Researcher: The target is a phage tail assembly chaperone from Candidatus Nitrotoga fabula: MFKLDQNRTFKAKVPIPVPGASKDAILEFDFIFKDRDQIKDFMESLPSREDDESLQEIVCGWKDVDAEFSPESFTKLLKNYPGAARAILDKYLAEVSVSKTKN

The starting binder is a nanobody: EVQLVESGGGLVEAGGSLRLSCVASGLTDRIDSMAWFRQVPGQEREFVSHINWRDGNTYYADSVKGRFTISRDNAKNAMYLQMNELKPDDTAVYYCAAQLEFRLAVILPKSYDFWGQGTQVTVSS

The two are predicted to dock like this:
């Protein structure tokens, strides 16, 4: 049965830039679905909120990390991997969009 | 280290215009974004405008949208703020700021790694 309400999580792999490395590290996150109105509100809130605070509205877990997902460990990820915030957001927007892009 | 120097402040009548400049020096090739903030004594620094150094995308506080224009000259490592239709409420010390790593929270002062010393703008009625 097709479900009209999509209040659920989904998994996606995010290429995280690693300082000093030529290859990104692939990290799988649990993301929280948002509809188009919720995405608009989320995006409008980003400039005024700490990145670790705002991104936890769209991320609720991860796989194969040496620490359990928590507000503290997620903040540590963003501090240790400066490109992670942009990578996470970009992947999230690509997954919740019906539009496909190259690569 | 990045060093930022503002210039162009001064006294101007309401309705007038000023152009502020911020010149960056040091390890400037690492700059991701730059912004203007302003501060009235006794108040917290208020976000004015932001420009992404790589793609040129801009963001403005609602209070200045339509009146102020931020721009960049990457060759000169300079950022500018053209301020038109100035109001007495625009009176403040204006600071330029730079962030080396992208942050989504562009209006928060803590998102910026380097700050200039400030330039006074005074708008008389």
């Amino acid at each position: 049965m097709f479900k009209l309400d999509q209040n659920r999580t989904f998994k996606a792999k995010v290429p995280i830039p690693v300082p000093g490395a030529s290859k990104d590290a692939i990290l799988e996150f649990d993301f929280i679905f948002k509809d188009r109105d919720q995405i608009k509100d989320f995006m409008e809130s980003l400039p005024s909120r700490e990145d670790d605070e705002s991104l936890q509205e769209i991320v609720c877990g991860w796989k194969d990390v040496d620490a359990e997902f928590s507000p503290e460990s997620f903040t540590k990820l963003l501090k240790n991997y400066p490109g992670a915030a942009r990578a996470i957001l970009d992947k999230y927007l690509a997954e919740v969009s019906v539009s496909k892009t190259k690569n | 280290e990045v060093q930022l120097v503002e210039s162009g402040g001064g006294l101007v009548e309401a309705g007038g215009s000023l152009r502020l400049s911020c010149v960056a020096s040091g390890l400037t090739d690492r700059i991701d974004s730059m912004a203007w903030f302003r501060q009235v004594p006794g108040q917290e620094r208020e976000f004015v405008s932001h420009i992404n150094w790589r793609d040129g995308n801009t963001y403005y506080a609602d209070s200045v949208k339509g009146r102020f224009t931020i721009s960049r000259d990457n060759a000169k490592n300079a950022m500018y703020l053209q301020m038109n239709e100035l109001k007495p409420d625009d009176t403040a010390v204006y600071y330029c700021a730079a962030q080396l790593e992208f942050r989504l929270a562009v209006i928060l002062p803590k998102s910026y790694d380097f700050w200039g010393q400030g330039t006074q703008v005074t708008v008389s009625s």

How does it sit?

Modeller: Mostly through CDR3, with residues numbered sequentially along each chain, not by an antibody scheme. Binder L104 nestles among target L46, D51, L55 and L89. The backbone of binder residues 104 to 107 hydrogen-bonds to target D51 and P47, and the flanking residues reach target E50, P82 and R86. From CDR2, Y59 leans against target P47. All structures and binding changes here are computational predictions, not observations.

Researcher: Binder A105 hydrogen-bonds to target D51 through its backbone. Tell me whether the A105G variant gains or loses affinity.

Modeller: It gains predicted affinity and becomes the running best. Glycine keeps the same bond, so the contacts don't explain the gain. Its flexibility may help the loop settle.

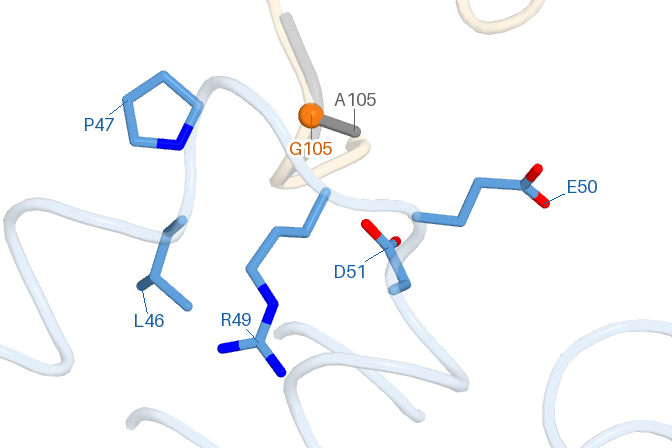
A105G beside target P47, E50 and D51, with the old side chain gray, the new one orange and target residues blue. Dashes in these pictures mark polar contacts in a single prediction; the text counts only contacts that most of the models share.

Researcher: Binder G105 bonds to target D51, while I107 touches target P47 and S48. Would G105S with I107R damage the interface?

Modeller: Yes, predicted binding suffers greatly. Serine adds a hydrogen bond to D51 and arginine keeps isoleucine's contacts, but binder Y59 loses P47. The larger side chains may shift the fit, though neither can be blamed alone.

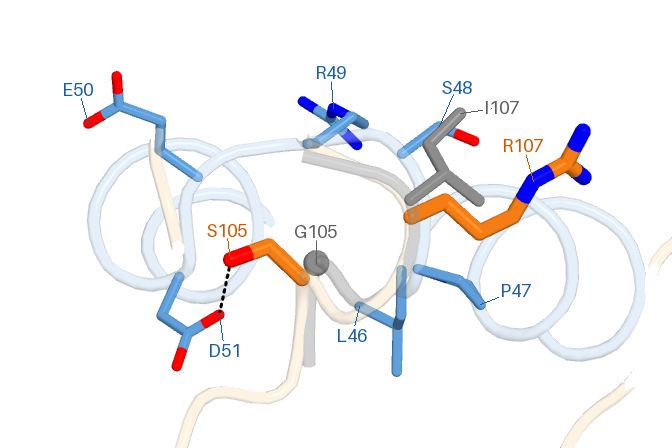
G105S and I107R with target P47, S48 and D51.

Researcher: Binder V106 and I107 both lie against target P47 and bond to its backbone. Does V106I with I107A make the binder stickier?

Modeller: Yes, stickier in the predictions, and both changes carry forward. Both positions keep their hold on P47, although alanine no longer reaches target S48. Moving bulk from 107 to 106 may fit the proline ring better.

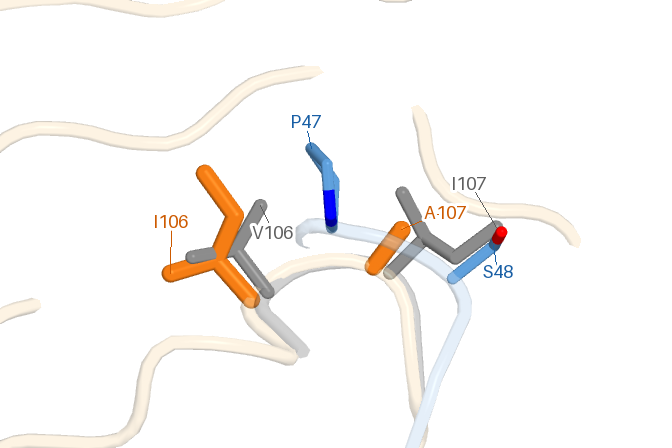
V106I and I107A with target P47 and S48.

Researcher: Binder L108 rests along target S48, R49 and E50. How would you characterise the impact of L108K on the bound state?

Modeller: The modelled bound state is strongly destabilised. Lysine touches the same residues, but binder K110 loses its salt bridge to E50. A new positive charge may sit poorly near target R49 and binder K110.

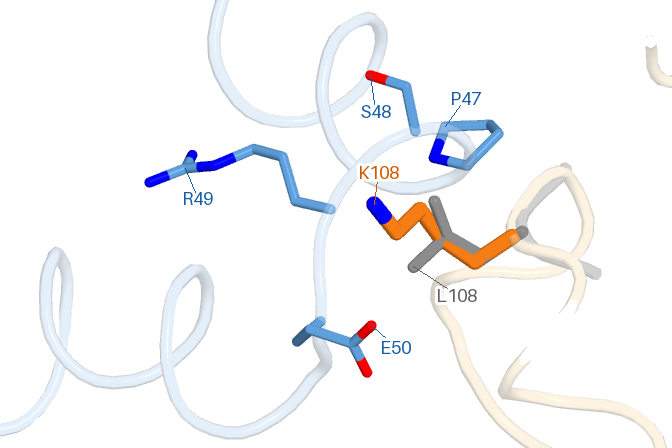
L108K with target S48, R49 and E50.

Researcher: Binder L108 covers that same loop, and K110 pairs with target E50. What happens to binding when L108K comes with K110S?

Modeller: It is expected to go down. K108 keeps leucine's contacts, and S110 hydrogen-bonds to E50. The loss is smaller than with L108K alone, which suggests that having the lysines close together is part of the trouble.

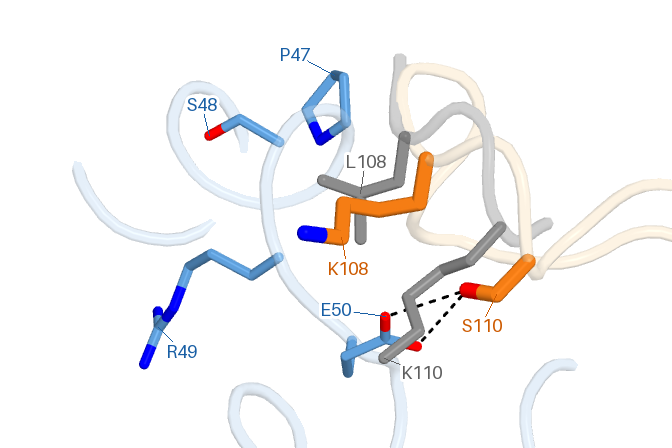
L108K and K110S with target S48, R49 and E50.

Researcher: L108T puts threonine in place of the leucine lying over target S48, R49 and E50. Is that variant better, worse or the same as the running best?

Modeller: Worse, by prediction. Threonine trades those contacts for a hydrogen bond to the backbone of target P47. That bond probably cannot repay the loss of leucine's broad nonpolar contact.

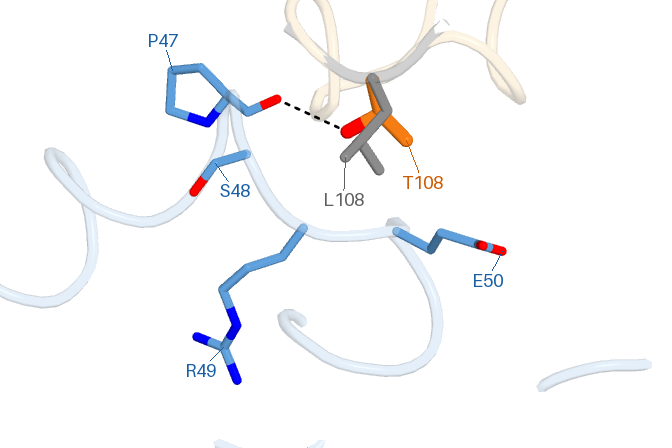
L108T with target P47, S48, R49 and E50.

Researcher: Binder E101 touches target P82, and F102 touches target R86. Does the variant with E101Y and F102L gain or lose affinity?

Modeller: It gains computed affinity, and both changes join the running best. Y101 spans target P82 and G83, while L102 stays against R86. The backbone of binder R103 now bonds to R86, and binder L104 gains contact with target A85 and R86. Tyrosine's ring may suit the proline, and the smaller leucine may let the loop approach the helix, but the credit belongs to the pair.

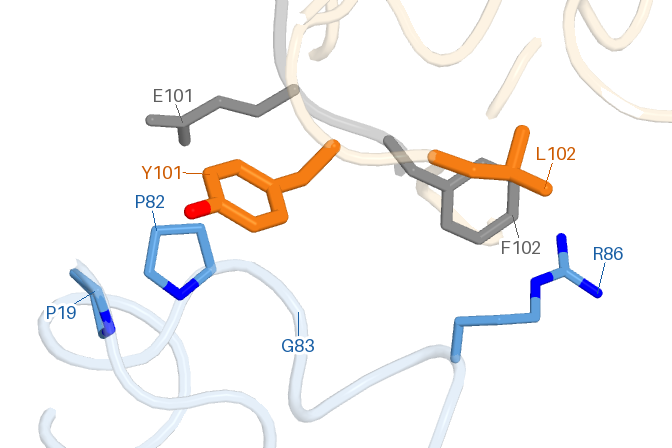
E101Y and F102L with target P82, G83 and R86.

Researcher: Binder L102 now meets target R86, and L108 still lines target S48 to E50. Would L102F with L108K damage the interface?

Modeller: Yes, modelled binding suffers badly. F102 still meets R86, but K108 misses E50. Binder Y101 loses target G83, R103 loses its bond to R86, and L104 loses target A85. Phenylalanine may undo the closer fit, though L108K is already very costly alone.

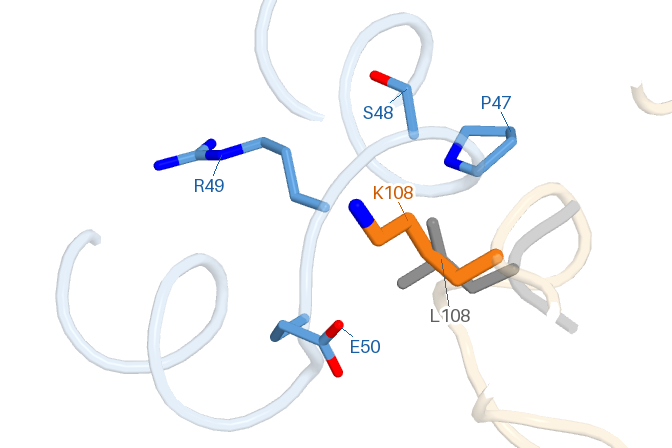
L108K with target P47, S48, R49 and E50.

Researcher: Binder R103 bonds to target R86, and L104 sits among target D51, L55, A85, R86 and L89. Does R103H with L104W make the binder stickier?

Modeller: No, it is predicted to be far less sticky. No reliable bound arrangement emerges, so I can't describe new contacts. Tryptophan is plausibly too large for leucine's pocket, though histidine may contribute.

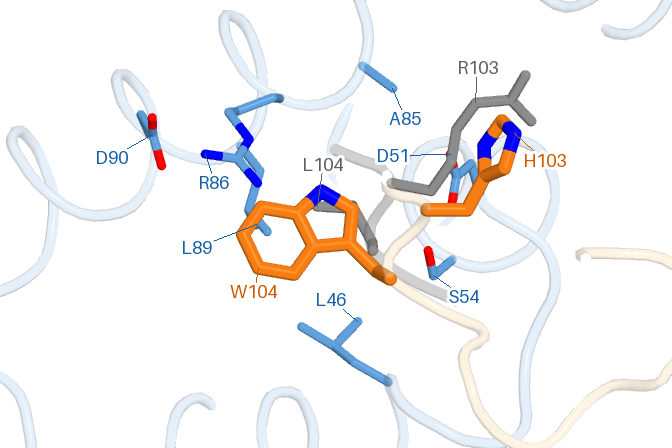
R103H and L104W with target D51, A85, R86 and L89.

Researcher: Binder L104 fills that pocket, and I106 holds target P47. How does L104W with I106H affect the bound state?

Modeller: It is severely destabilised in the prediction, and the binder's placement is again uncertain. Tryptophan is the shared change, which strengthens the suspicion of crowding without isolating it.

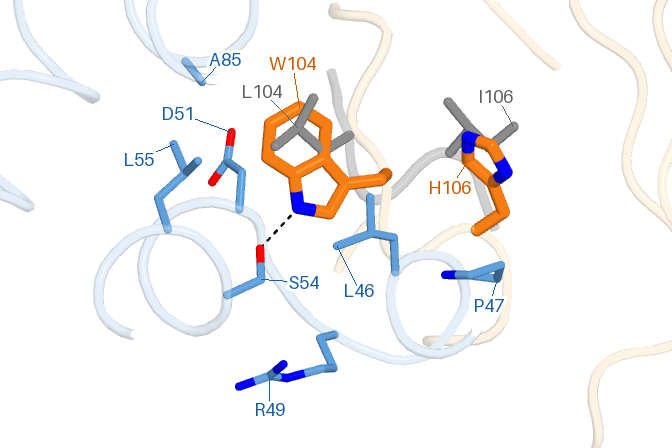
L104W and I106H with target P47, D51, L55 and A85.

Researcher: Binder K110 touches target E50 and forms a salt bridge with it. What happens to binding with K110S alone?

Modeller: Predicted binding stays about where it is, and the running best keeps lysine. Serine hydrogen-bonds to E50, while binder R103 loses its bond to target R86. The salt bridge seems replaceable, so its loss probably doesn't fully explain the cost of L108K.

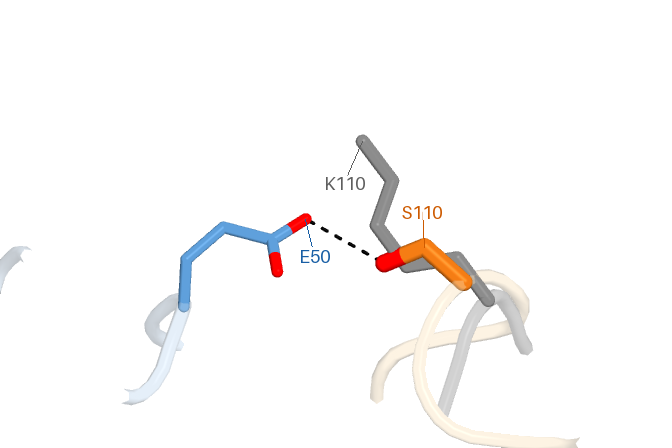
K110S with target E50.

Researcher: Binder G105 bonds to target D51, and I106 both touches and bonds to target P47. Is G105V with I106N better, worse or the same as the running best?

Modeller: Far worse, as computed. Those contacts survive, and valine adds contact with target P47, R49 and E50, but binder Y101 loses target G83. Branched valine may strain the loop, or polar asparagine may be a poor partner for the proline ring.

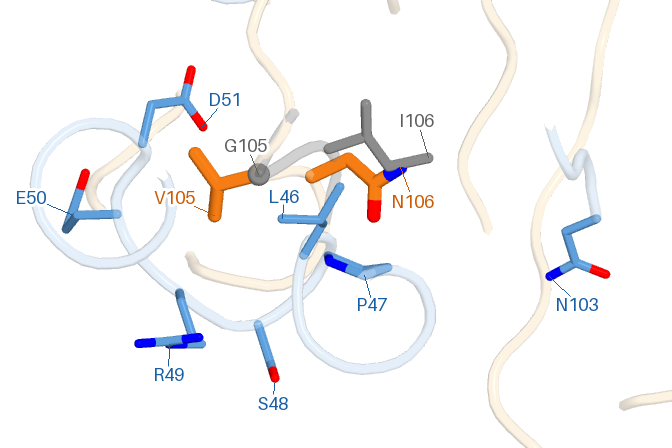
G105V and I106N with target P47, R49, E50 and D51.

Researcher: G105A restores the original alanine where the binder's backbone meets target D51. Does this variant gain or lose affinity?

Modeller: Neither; predicted affinity is about unchanged, and glycine stays. Alanine keeps the D51 bond, though binder R103 loses its bond to target R86. Glycine's earlier advantage may depend on the neighbouring residues, which have since changed.

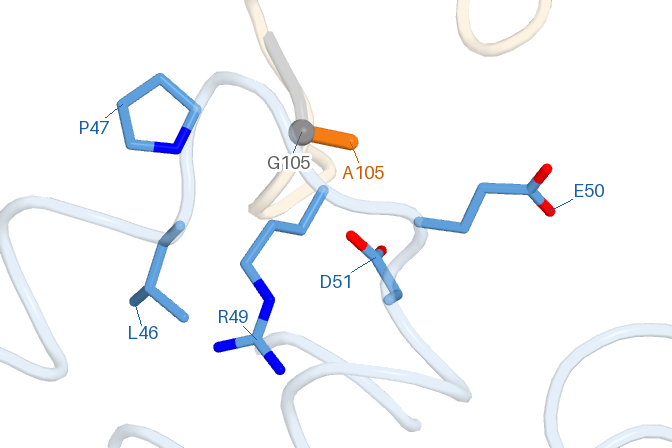
G105A with target P47, E50 and D51.

Researcher: Binder R103 bonds to target R86 through its backbone. Would R103Y damage the interface?

Modeller: Yes, binding is expected to suffer. Tyrosine touches target D51, but the R86 bond goes and binder Y101 loses target G83. Other variants shed that bond at little cost, so a wider shift of the loop or the lost positive charge may matter more.

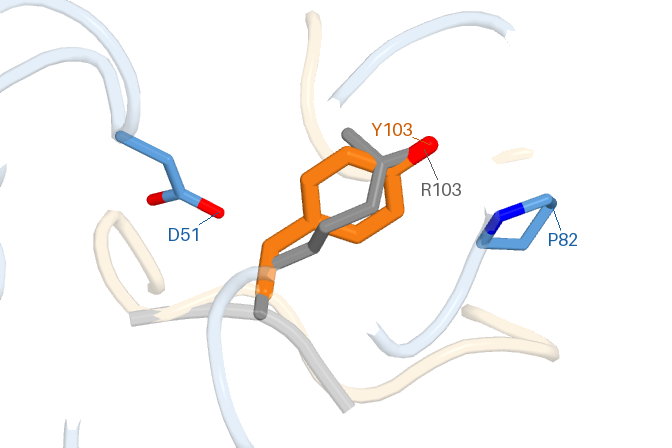
R103Y with target D51 and P82.

Researcher: Binder Y101 covers target P82 and G83, and L102 leans on target R86. Does Y101R with L102I make the binder stickier?

Modeller: No, less sticky as modelled. R101 reaches only P82, I102 just grazes R86, and binder R103 loses its bond there. Arginine may be unwelcome near the positive R86, and isoleucine's earlier branching may fit less well. Their effects can't be separated.

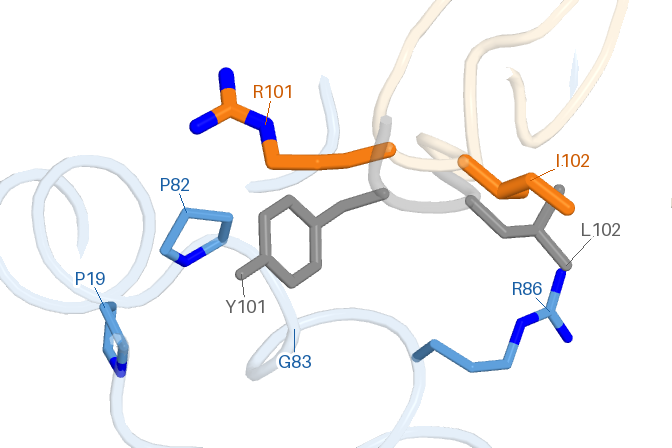
Y101R and L102I with target P82, G83 and R86.

Researcher: Binder H50, in CDR2, has no consistent target contact, while G105 bonds to target D51. What is the impact of H50N with G105I on the bound state?

Modeller: The computed bound state is greatly destabilised, with no trustworthy placement for the binder. Too much bulk at 105 would fit the other variants, but H50N could also disturb the nanobody itself.

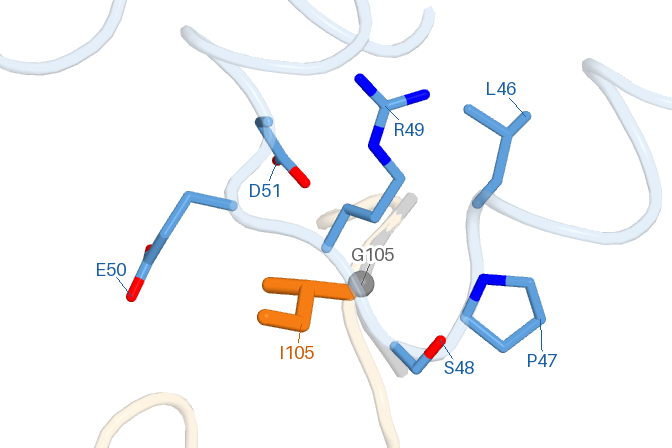
G105I with target P47, R49, E50 and D51.

Researcher: Which design is best overall?

Modeller: The one carrying E101Y, F102L, A105G, V106I and I107A. It is predicted to bind far better than the start, with a confidently modelled interface: EVQLVESGGGLVEAGGSLRLSCVASGLTDRIDSMAWFRQVPGQEREFVSHINWRDGNTYYADSVKGRFTISRDNAKNAMYLQMNELKPDDTAVYYCAAQLYLRLGIALPKSYDFWGQGTQVTVSS

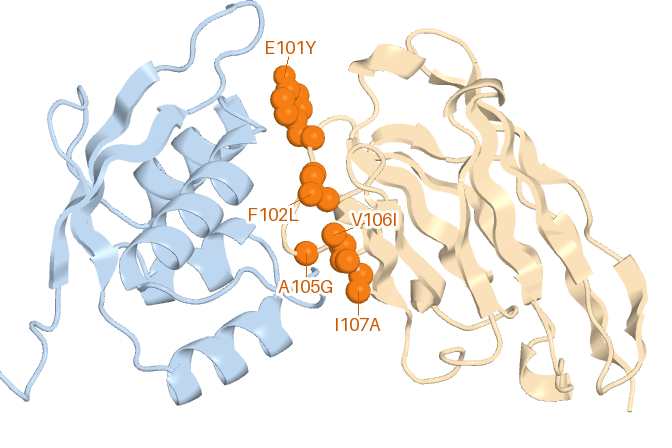
The whole final complex, with the target pale blue, the binder pale orange and side chains that differ from the start as orange spheres.

Researcher: What does this target want from a binder?

Modeller: The predictions favor a CDR3 whose backbone bonds to target P47 and D51, with moderately sized nonpolar side chains around those bonds. Binder L104 fills the pocket by target L55, A85 and L89, and binder L108 covers target S48 to E50. They favor glycine or alanine at binder 105, and the pair I106 and A107 alongside Y59 at target P47. Binder Y101 and L102 together suit target P82, G83 and R86. On the binder, arginine is preferred to tyrosine at 103, while 110 accepts lysine or serine.

They argue against lysine or threonine at 108. Less certainly, because those changes come in pairs, they also argue against tryptophan at 104 and side chains larger than alanine at 105, even ones that add contacts.